The target was the osmotically inducible protein OsmC, from Pseudomonadota.

Its sequence: MIKVQKAADGKLKQTIEIGNHQIIADEPVSVGGDDQGPGPTELLQAALGSCTAITVTMVAKRKEMPLKDVRVQVSMEKTADATRFHREIELVGELTAEQREYLLGIANKCPVHKILSGKIEIDTVLQGS

The starting minibinder: SKAERERRKRARELLRRIKEARRKMRELAIKMGSKKYLRKADELFKEDMEMLKQAVKFGSDRILGIVAVEVMVDEEDVEELEALQ

A model of the two together, with the target as the first chain:
């Protein structure tokens, strides 16, 4: 379970508790924040990027491919009909073209990619009523 | 909860796939006379089973998703080897 609460020392800054980990979210000063952390949609992009890199890394190890590093850049834009994510992947290592194509395919199968491309339901309740 | 029931259902299906992939890999390893590939099949099975147990224990759809990708990779390897017989 993830817990999110406004930080006492911030205008919009959020302390985010994830198990034994803590991260910060905020907004730019231009929209009333303090710019003390990434915004919510940037955290969404980070989730896609990190999931991509982790999944590619794990599969390359399982297939005993000589992958030394995975570098991922993610951007997001809204269109009239959709939210579009752009993902640029750099595979570092002495990989064949076939291995590079295979790992590119694995990126499309990472769990966060599958979540974002599927049906999403959000149920909301007001606590304390 | 509904989410827990769906997660357990997905985990049971993955368990079936993990066992079947191991069985096929072991059969192929025996036909090839490869003790190394036989051990590899058991190592991959052990890894997948441990991750599957953790996904269920902690209610992690993220870990379950990783197991699904790794099982799919193994199933592809089995299909390729079967086609070469």
């Amino acid at each position: 379970m993830i817990k999110v609460q406004k930080a006492a020392d911030g205008k919009l800054k959020q302390t985010i508790e994830i198990g034994n980990h803590q991260i910060i979210a905020d907004e730019p000063v231009s929209v009333g924040g303090d710019d003390q952390g990434p915004g919510p949609t940037e955290l969404l992009q980070a989730a896609l990027g990190s999931c991509t890199a982790i999944t590619v890394t794990m599969v390359a190890k399982r297939k005993e491919m000589p992958l030394k590093d995975v570098r991922v850049q993610v951007s997001m834009e809204k269109t009239a009909d959709a939210t579009r994510f752009h993902r640029e992947i750099e595979l570092v290592g002495e990989l064949t073209a076939e291995q590079r194509e295979y790992l590119l395919g694995i990126a499309n199968k990472c769990p966060v990619h599958k979540i974002l491309s599927g049906k999403i339901e959000i149920d909301t309740v007001l606590q304390g009523s | 909860s509904k989410a827990e029931r769906e997660r357990r259902k997905r985990a049971r299906e993955l368990l079936r796939r993990i066992k079947e992939a191991r069985r096929k890999m072991r059969e192929l390893a025996i036909k090839m006379g490869s003790k190394k590939y036989l051990r590899k099949a058991d190592e991959l099975f052990k890894e997948d089973m441990e991750m599957l147990k953790q996904a269920v224990k902690f209610g992690s759809d993220r870990i379950l998703g990783i197991v699904a990708v790794e099982v799919m990779v193994d199933e592809e390897d089995v299909e390729e080897l079967e086609a070469l017989q």

Every structure and every shift in binding described here came from computation, and none was checked by measurement.

We began with I66G, at a binder isoleucine in helix 3 that rested against the target's M58. For binding to the target, this mutation was predicted to be very harmful, and the starting design remained our baseline. The binder could no longer be placed with confidence. Glycine has no side chain and favors helices poorly, so it probably cost both a nonpolar contact and some helix stability.

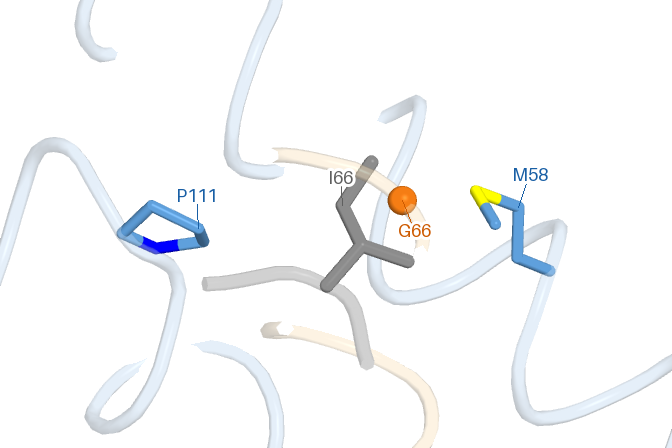
I66G beside target M58 and P111, with the old side chain gray, the new one orange and target residues blue. The close-ups each come from a single predicted structure, whose polar contacts are dashed; the description keeps to bonds found in a majority of the models.

Next came V69Y, at a helix 3 valine that touched target T55. If this mutation was introduced into the binder, binding was expected to weaken sharply. No reliable arrangement of the complex emerged. Perhaps a tyrosine ring needed more room than the valine's spot offered.

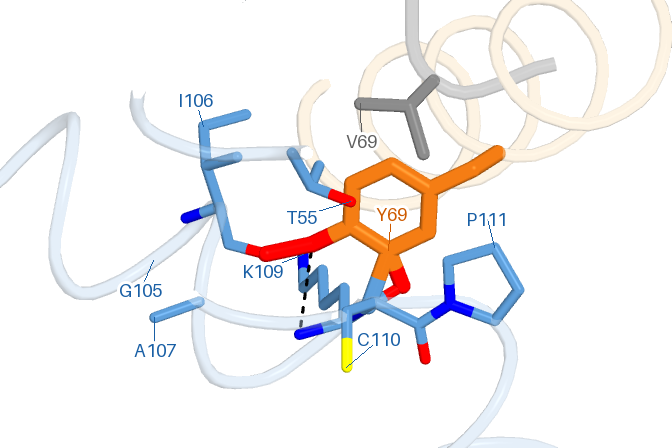
V69Y among target T55, I106, K109 and P111.

D74R replaced a helix 3 aspartate that formed a salt bridge with target R62. The computed verdict for binding was severe impairment. The binder's position became uncertain, but the chemistry suggested a cause: an attraction had been traded for two positive charges facing each other.

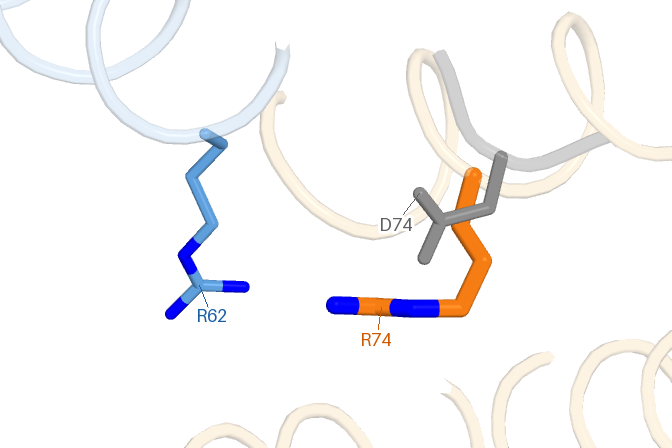
D74R beside target R62.

The next candidate paired E70D with V73A in helix 3. The glutamate had lain along target R62 and bridged its charge, while the valine touched target V59 and K63. With both mutations, the modelled complex seemed more loosely bound. It had no dependable geometry. Shorter side chains may have fallen short of their partners, though we could not blame either alone.

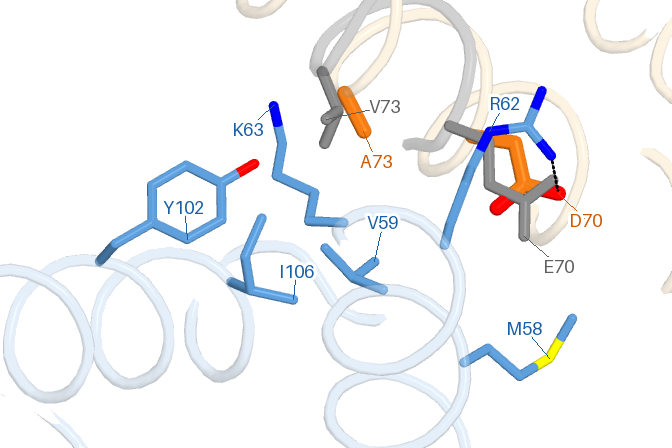
E70D and V73A with target M58, V59, R62 and K63.

Over on helix 2, L44D replaced a leucine that leaned on target R62. With this mutation included, the binder was predicted to track the baseline closely, and it was not kept. The aspartate retained the contact and added a salt bridge to that arginine. The cost of stripping water from the new charge may have cancelled the gain.

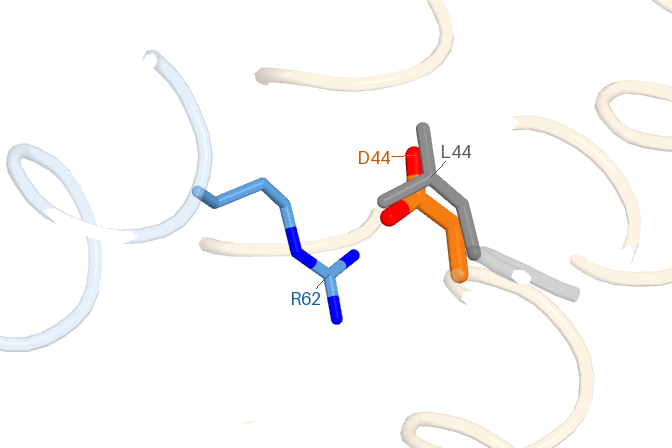
L44D beside target R62.

K40E reversed the charge of a helix 2 lysine that paired with target E64. For predicted binding, the mutation was harmful. The glutamate found no lasting partner on the target. Either the missing salt bridge or repulsion between two acids could have been responsible.

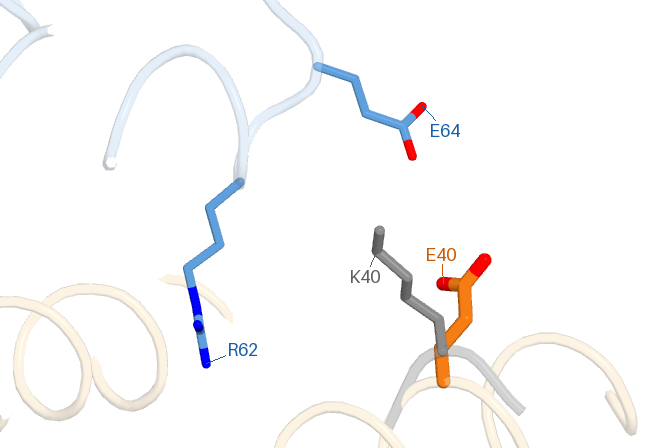
K40E near target R62 and E64.

K40H replaced the same lysine, the partner of target E64, with histidine. If this mutation went in, binding was expected to stay about the same, so the baseline stood. The histidine merely grazed target R62. The salt bridge thus looked dispensable, which pointed to the negative charge as the likelier trouble with K40E.

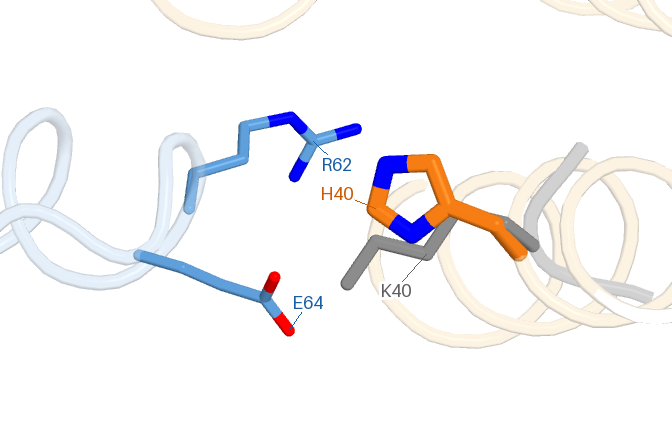
K40H near target R62 and E64.

Then came M25Q with E47I. The methionine, on helix 1, had no consistent target contact, while the glutamate, on helix 2, formed a salt bridge with target R62. The predicted verdict was essentially no change, and neither mutation was carried forward. The glutamine also stayed out of the interface, and the isoleucine only brushed the arginine. Other binder acids around it may have made this bridge redundant.

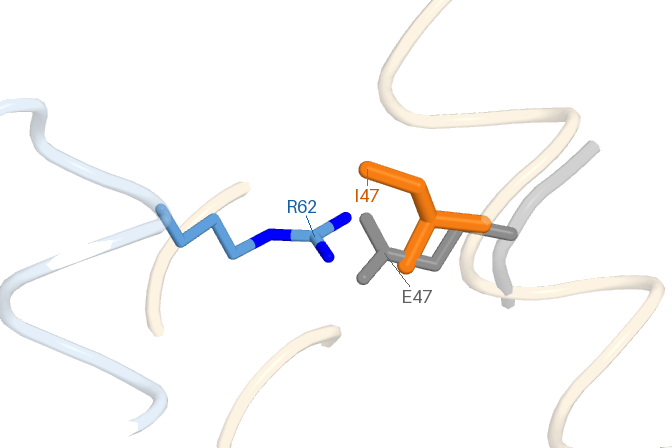
E47I beside target R62.

G65F put a ring on a helix 3 glycine that scarcely reached target P111. With this mutation, the computed complex seemed less tightly held. The phenylalanine met target C51 and P111, and binder V69, M72 and V73 picked up target M58, I106 and R62, respectively. Meanwhile, binder L44 lost target R62. The ring may have nudged the binder into a poorer fit despite the added contacts.

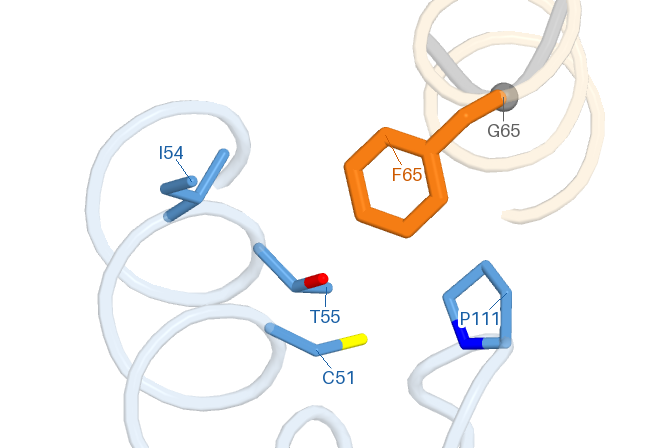
G65F with target C51, I54, T55 and P111, the old binder laid onto the new pose.

L44H returned to the helix 2 leucine lying against target R62. As long as this mutation was included, the binder was predicted to outbind the baseline, and this candidate took its place. The histidine still lay against the arginine, and binder E70 gained a backbone hydrogen bond to the same residue. A flat ring may have suited the arginine's flat charged group better than leucine or aspartate did.

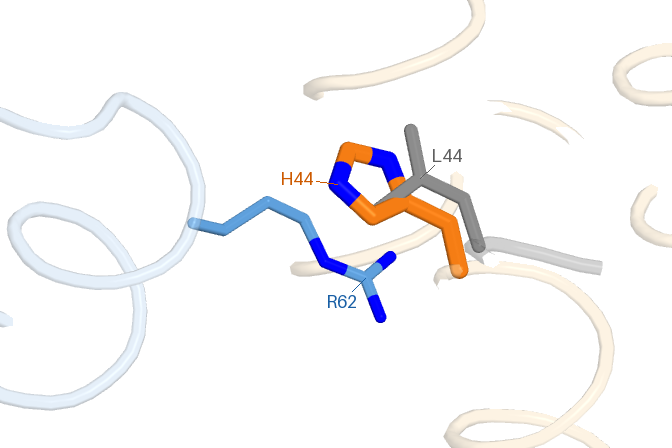
L44H beside target R62.

On that background, I66Y replaced the isoleucine that touched target M58. For binding to the target, the mutation was computed to be beneficial, and it joined the baseline. The tyrosine spread across target C51, I54, M58 and P111, while binder H44 gained a backbone hydrogen bond to target R62. Where glycine had removed a contact, the ring apparently covered more of a largely nonpolar patch.

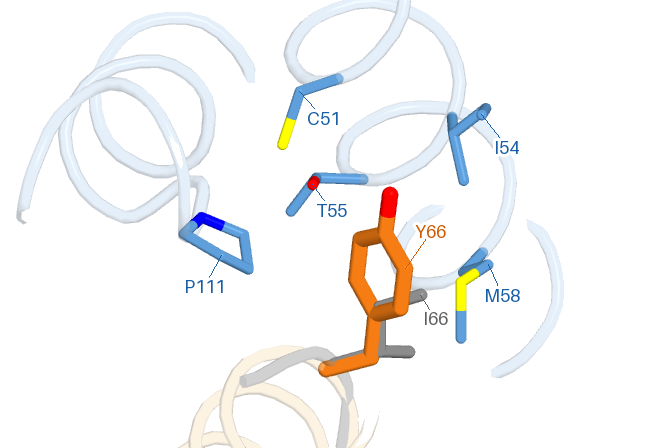
I66Y with target C51, I54, T55, M58 and P111.

V69E placed an acid at the valine that now contacted target T55 and K109. If it was introduced, binding was predicted to weaken. The glutamate kept target K109 and formed a salt bridge with target K114, but lost T55. Taken with V69Y, this suggested that a compact nonpolar side chain fitted here best.

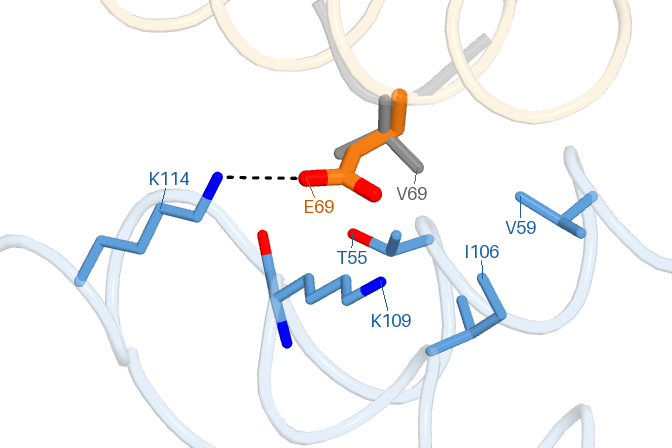
V69E with target T55, K109 and K114.

G65F came up again on the updated baseline, where the glycine still hardly touched target P111. The modelled verdict for binding was impairment. This time the ring sat against target P111 and I115. Two backgrounds had now given the same answer, perhaps because a small residue let the helix approach more closely.

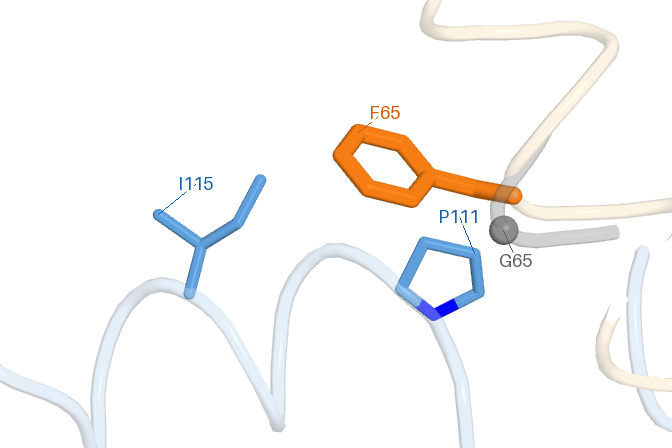
G65F beside target P111 and I115.

The next candidate combined R62M and E76R in helix 3. The binder's own R62 had only skimmed target P111, and its E76 had hydrogen-bonded to target Y102. With this pair, the predicted complex seemed more tightly bound, and both entered the baseline. The methionine settled against target P111, whereas the new arginine sat near the like charge of target K109. Binder H44 also lost its backbone hydrogen bond to target R62. The nonpolar contact plausibly outweighed these costs, but neither mutation was tested alone.

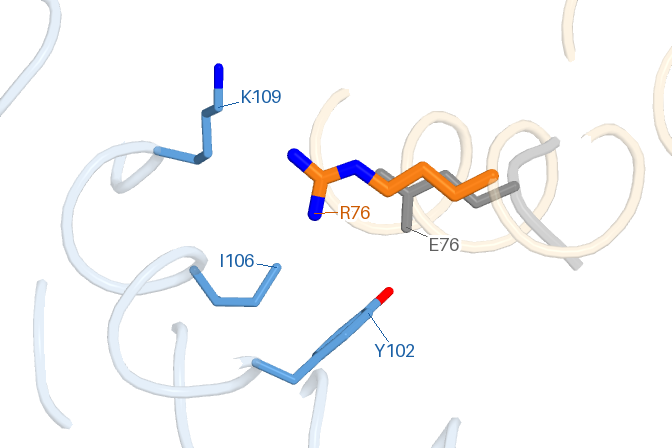
E76R with target Y102, I106 and K109.

E47Q and Y66S changed an acid paired with target R62 and the ring then covering target I54, M58 and P111. Carrying both, the binder was expected to underperform the baseline. The glutamine held the arginine through a hydrogen bond, while the serine made only glancing contact with target M58 and P111. Losing the ring seemed the likelier cause, given the earlier candidates, although the pair left that unproven.

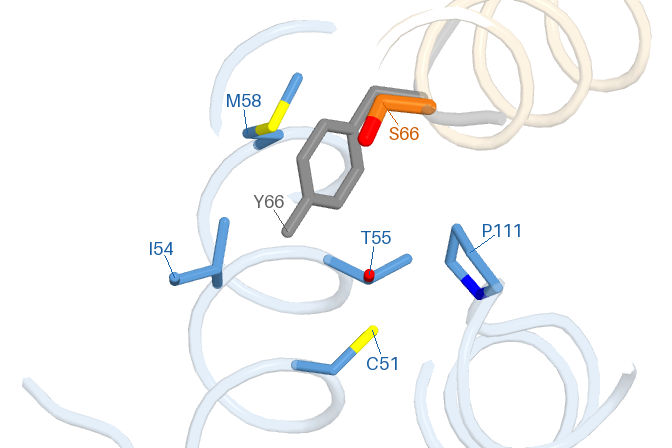
Y66S with target I54, M58 and P111.

K40I and D48R both lay in helix 2. By now the lysine was only faintly touching target E64, while the aspartate formed a salt bridge with target R62. For modelled binding, the combination was very harmful. The isoleucine had no stable contact, and the new arginine sat close to target R62. Binder H44 and E47 lost that residue, and binder M51 lost target M58. On helix 3, Y66 gained target C51, and V73 and D77 gained target R62. Repulsion may have pushed helix 2 away, though the two mutations were not separated.

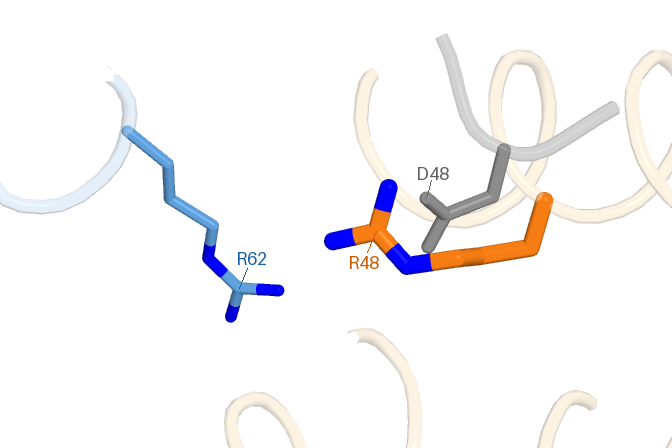
D48R beside target R62.

E70W replaced a glutamate that lay against target M58 and R62, holding the latter by a salt bridge and a backbone hydrogen bond. If this mutation was added, binding was predicted to hold roughly steady, and the glutamate stayed. The tryptophan touched both residues and hydrogen-bonded to the backbone of target M58. Binder H44 regained its backbone bond to target R62, and binder Y66 reached target C51. Together, these gains may have offset the lost bridge.

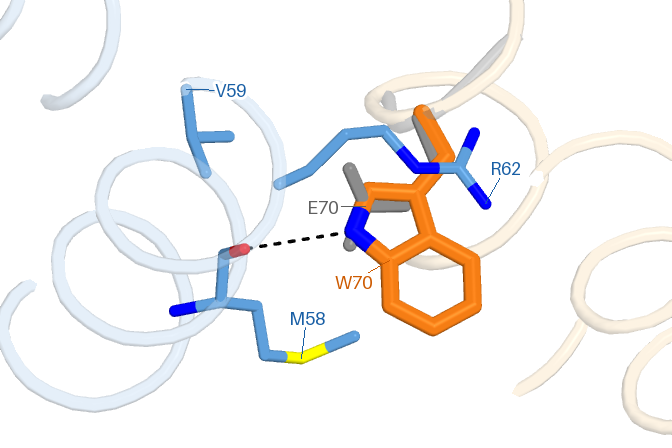
E70W with target M58, V59 and R62.

V73W enlarged the valine that sat against target V59 and K63. The computed verdict was a large loss of binding. No trustworthy placement of the binder was found, so crowding by the bulky ring was only a reasonable guess.

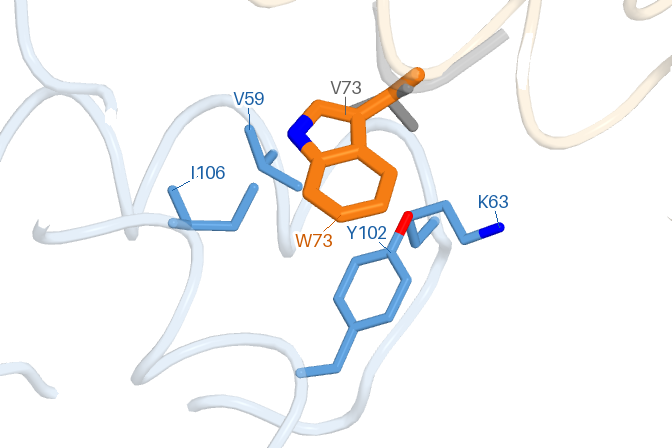
V73W with target V59, K63, Y102 and I106.

V71W altered a helix 3 valine that had only marginal contact with target R62. With this mutation, the modelled complex seemed more loosely bound. The tryptophan made no persistent contact with the target, and the contacts did not explain the decline.

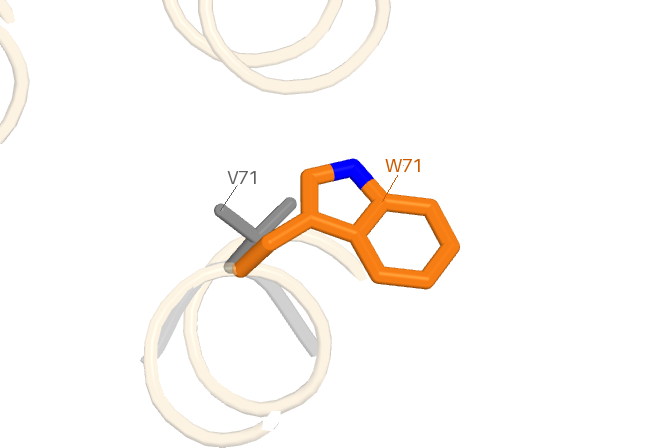
V71W, with no target residue close enough to be drawn.

The best design overall therefore carried L44H, R62M, I66Y and E76R. It was predicted to bind far better than the start, and its interface was modelled with confidence.

Its sequence: SKAERERRKRARELLRRIKEARRKMRELAIKMGSKKYLRKADEHFKEDMEMLKQAVKFGSDMILGYVAVEVMVDERDVEELEALQ

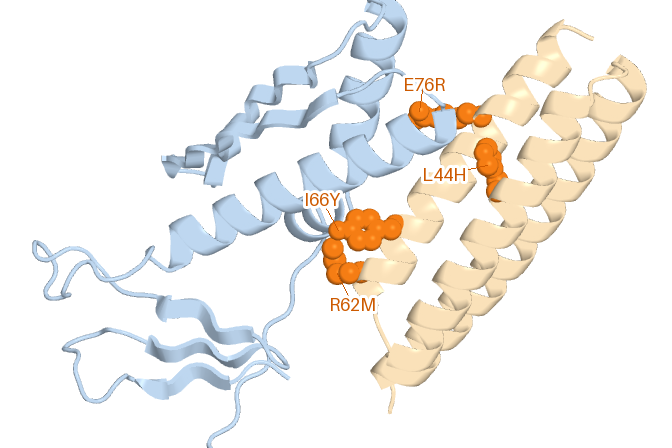
The whole final complex, with the target pale blue, the binder pale orange and side chains that differ from the start as orange spheres.

So what did this target want from a binder? The predictions favored an acidic surround for target R62, supplied by binder E47, D48, E70 and D74, with a histidine at 44 alongside. Binder positions 47 and 70 tolerated some uncharged replacements, but candidates with arginine at 48 or 74 fared very badly. Nearby, binder D77 paired with target K63.

They also favored covering the nonpolar patch of target I54, M58 and P111. Tyrosine did best at binder position 66, with binder M51 on target M58 and binder M62 on target P111, although M62 was only assessed together with R76. Compact valines were preferred at binder 69 and 73, against target T55 and V59, and binder M72 lay on target K109.

Finally, the predictions argued against a tiny residue at binder 66, large rings at 65, 69, 71 or 73, acids at 40 or 69, and positive charge facing the target's R62.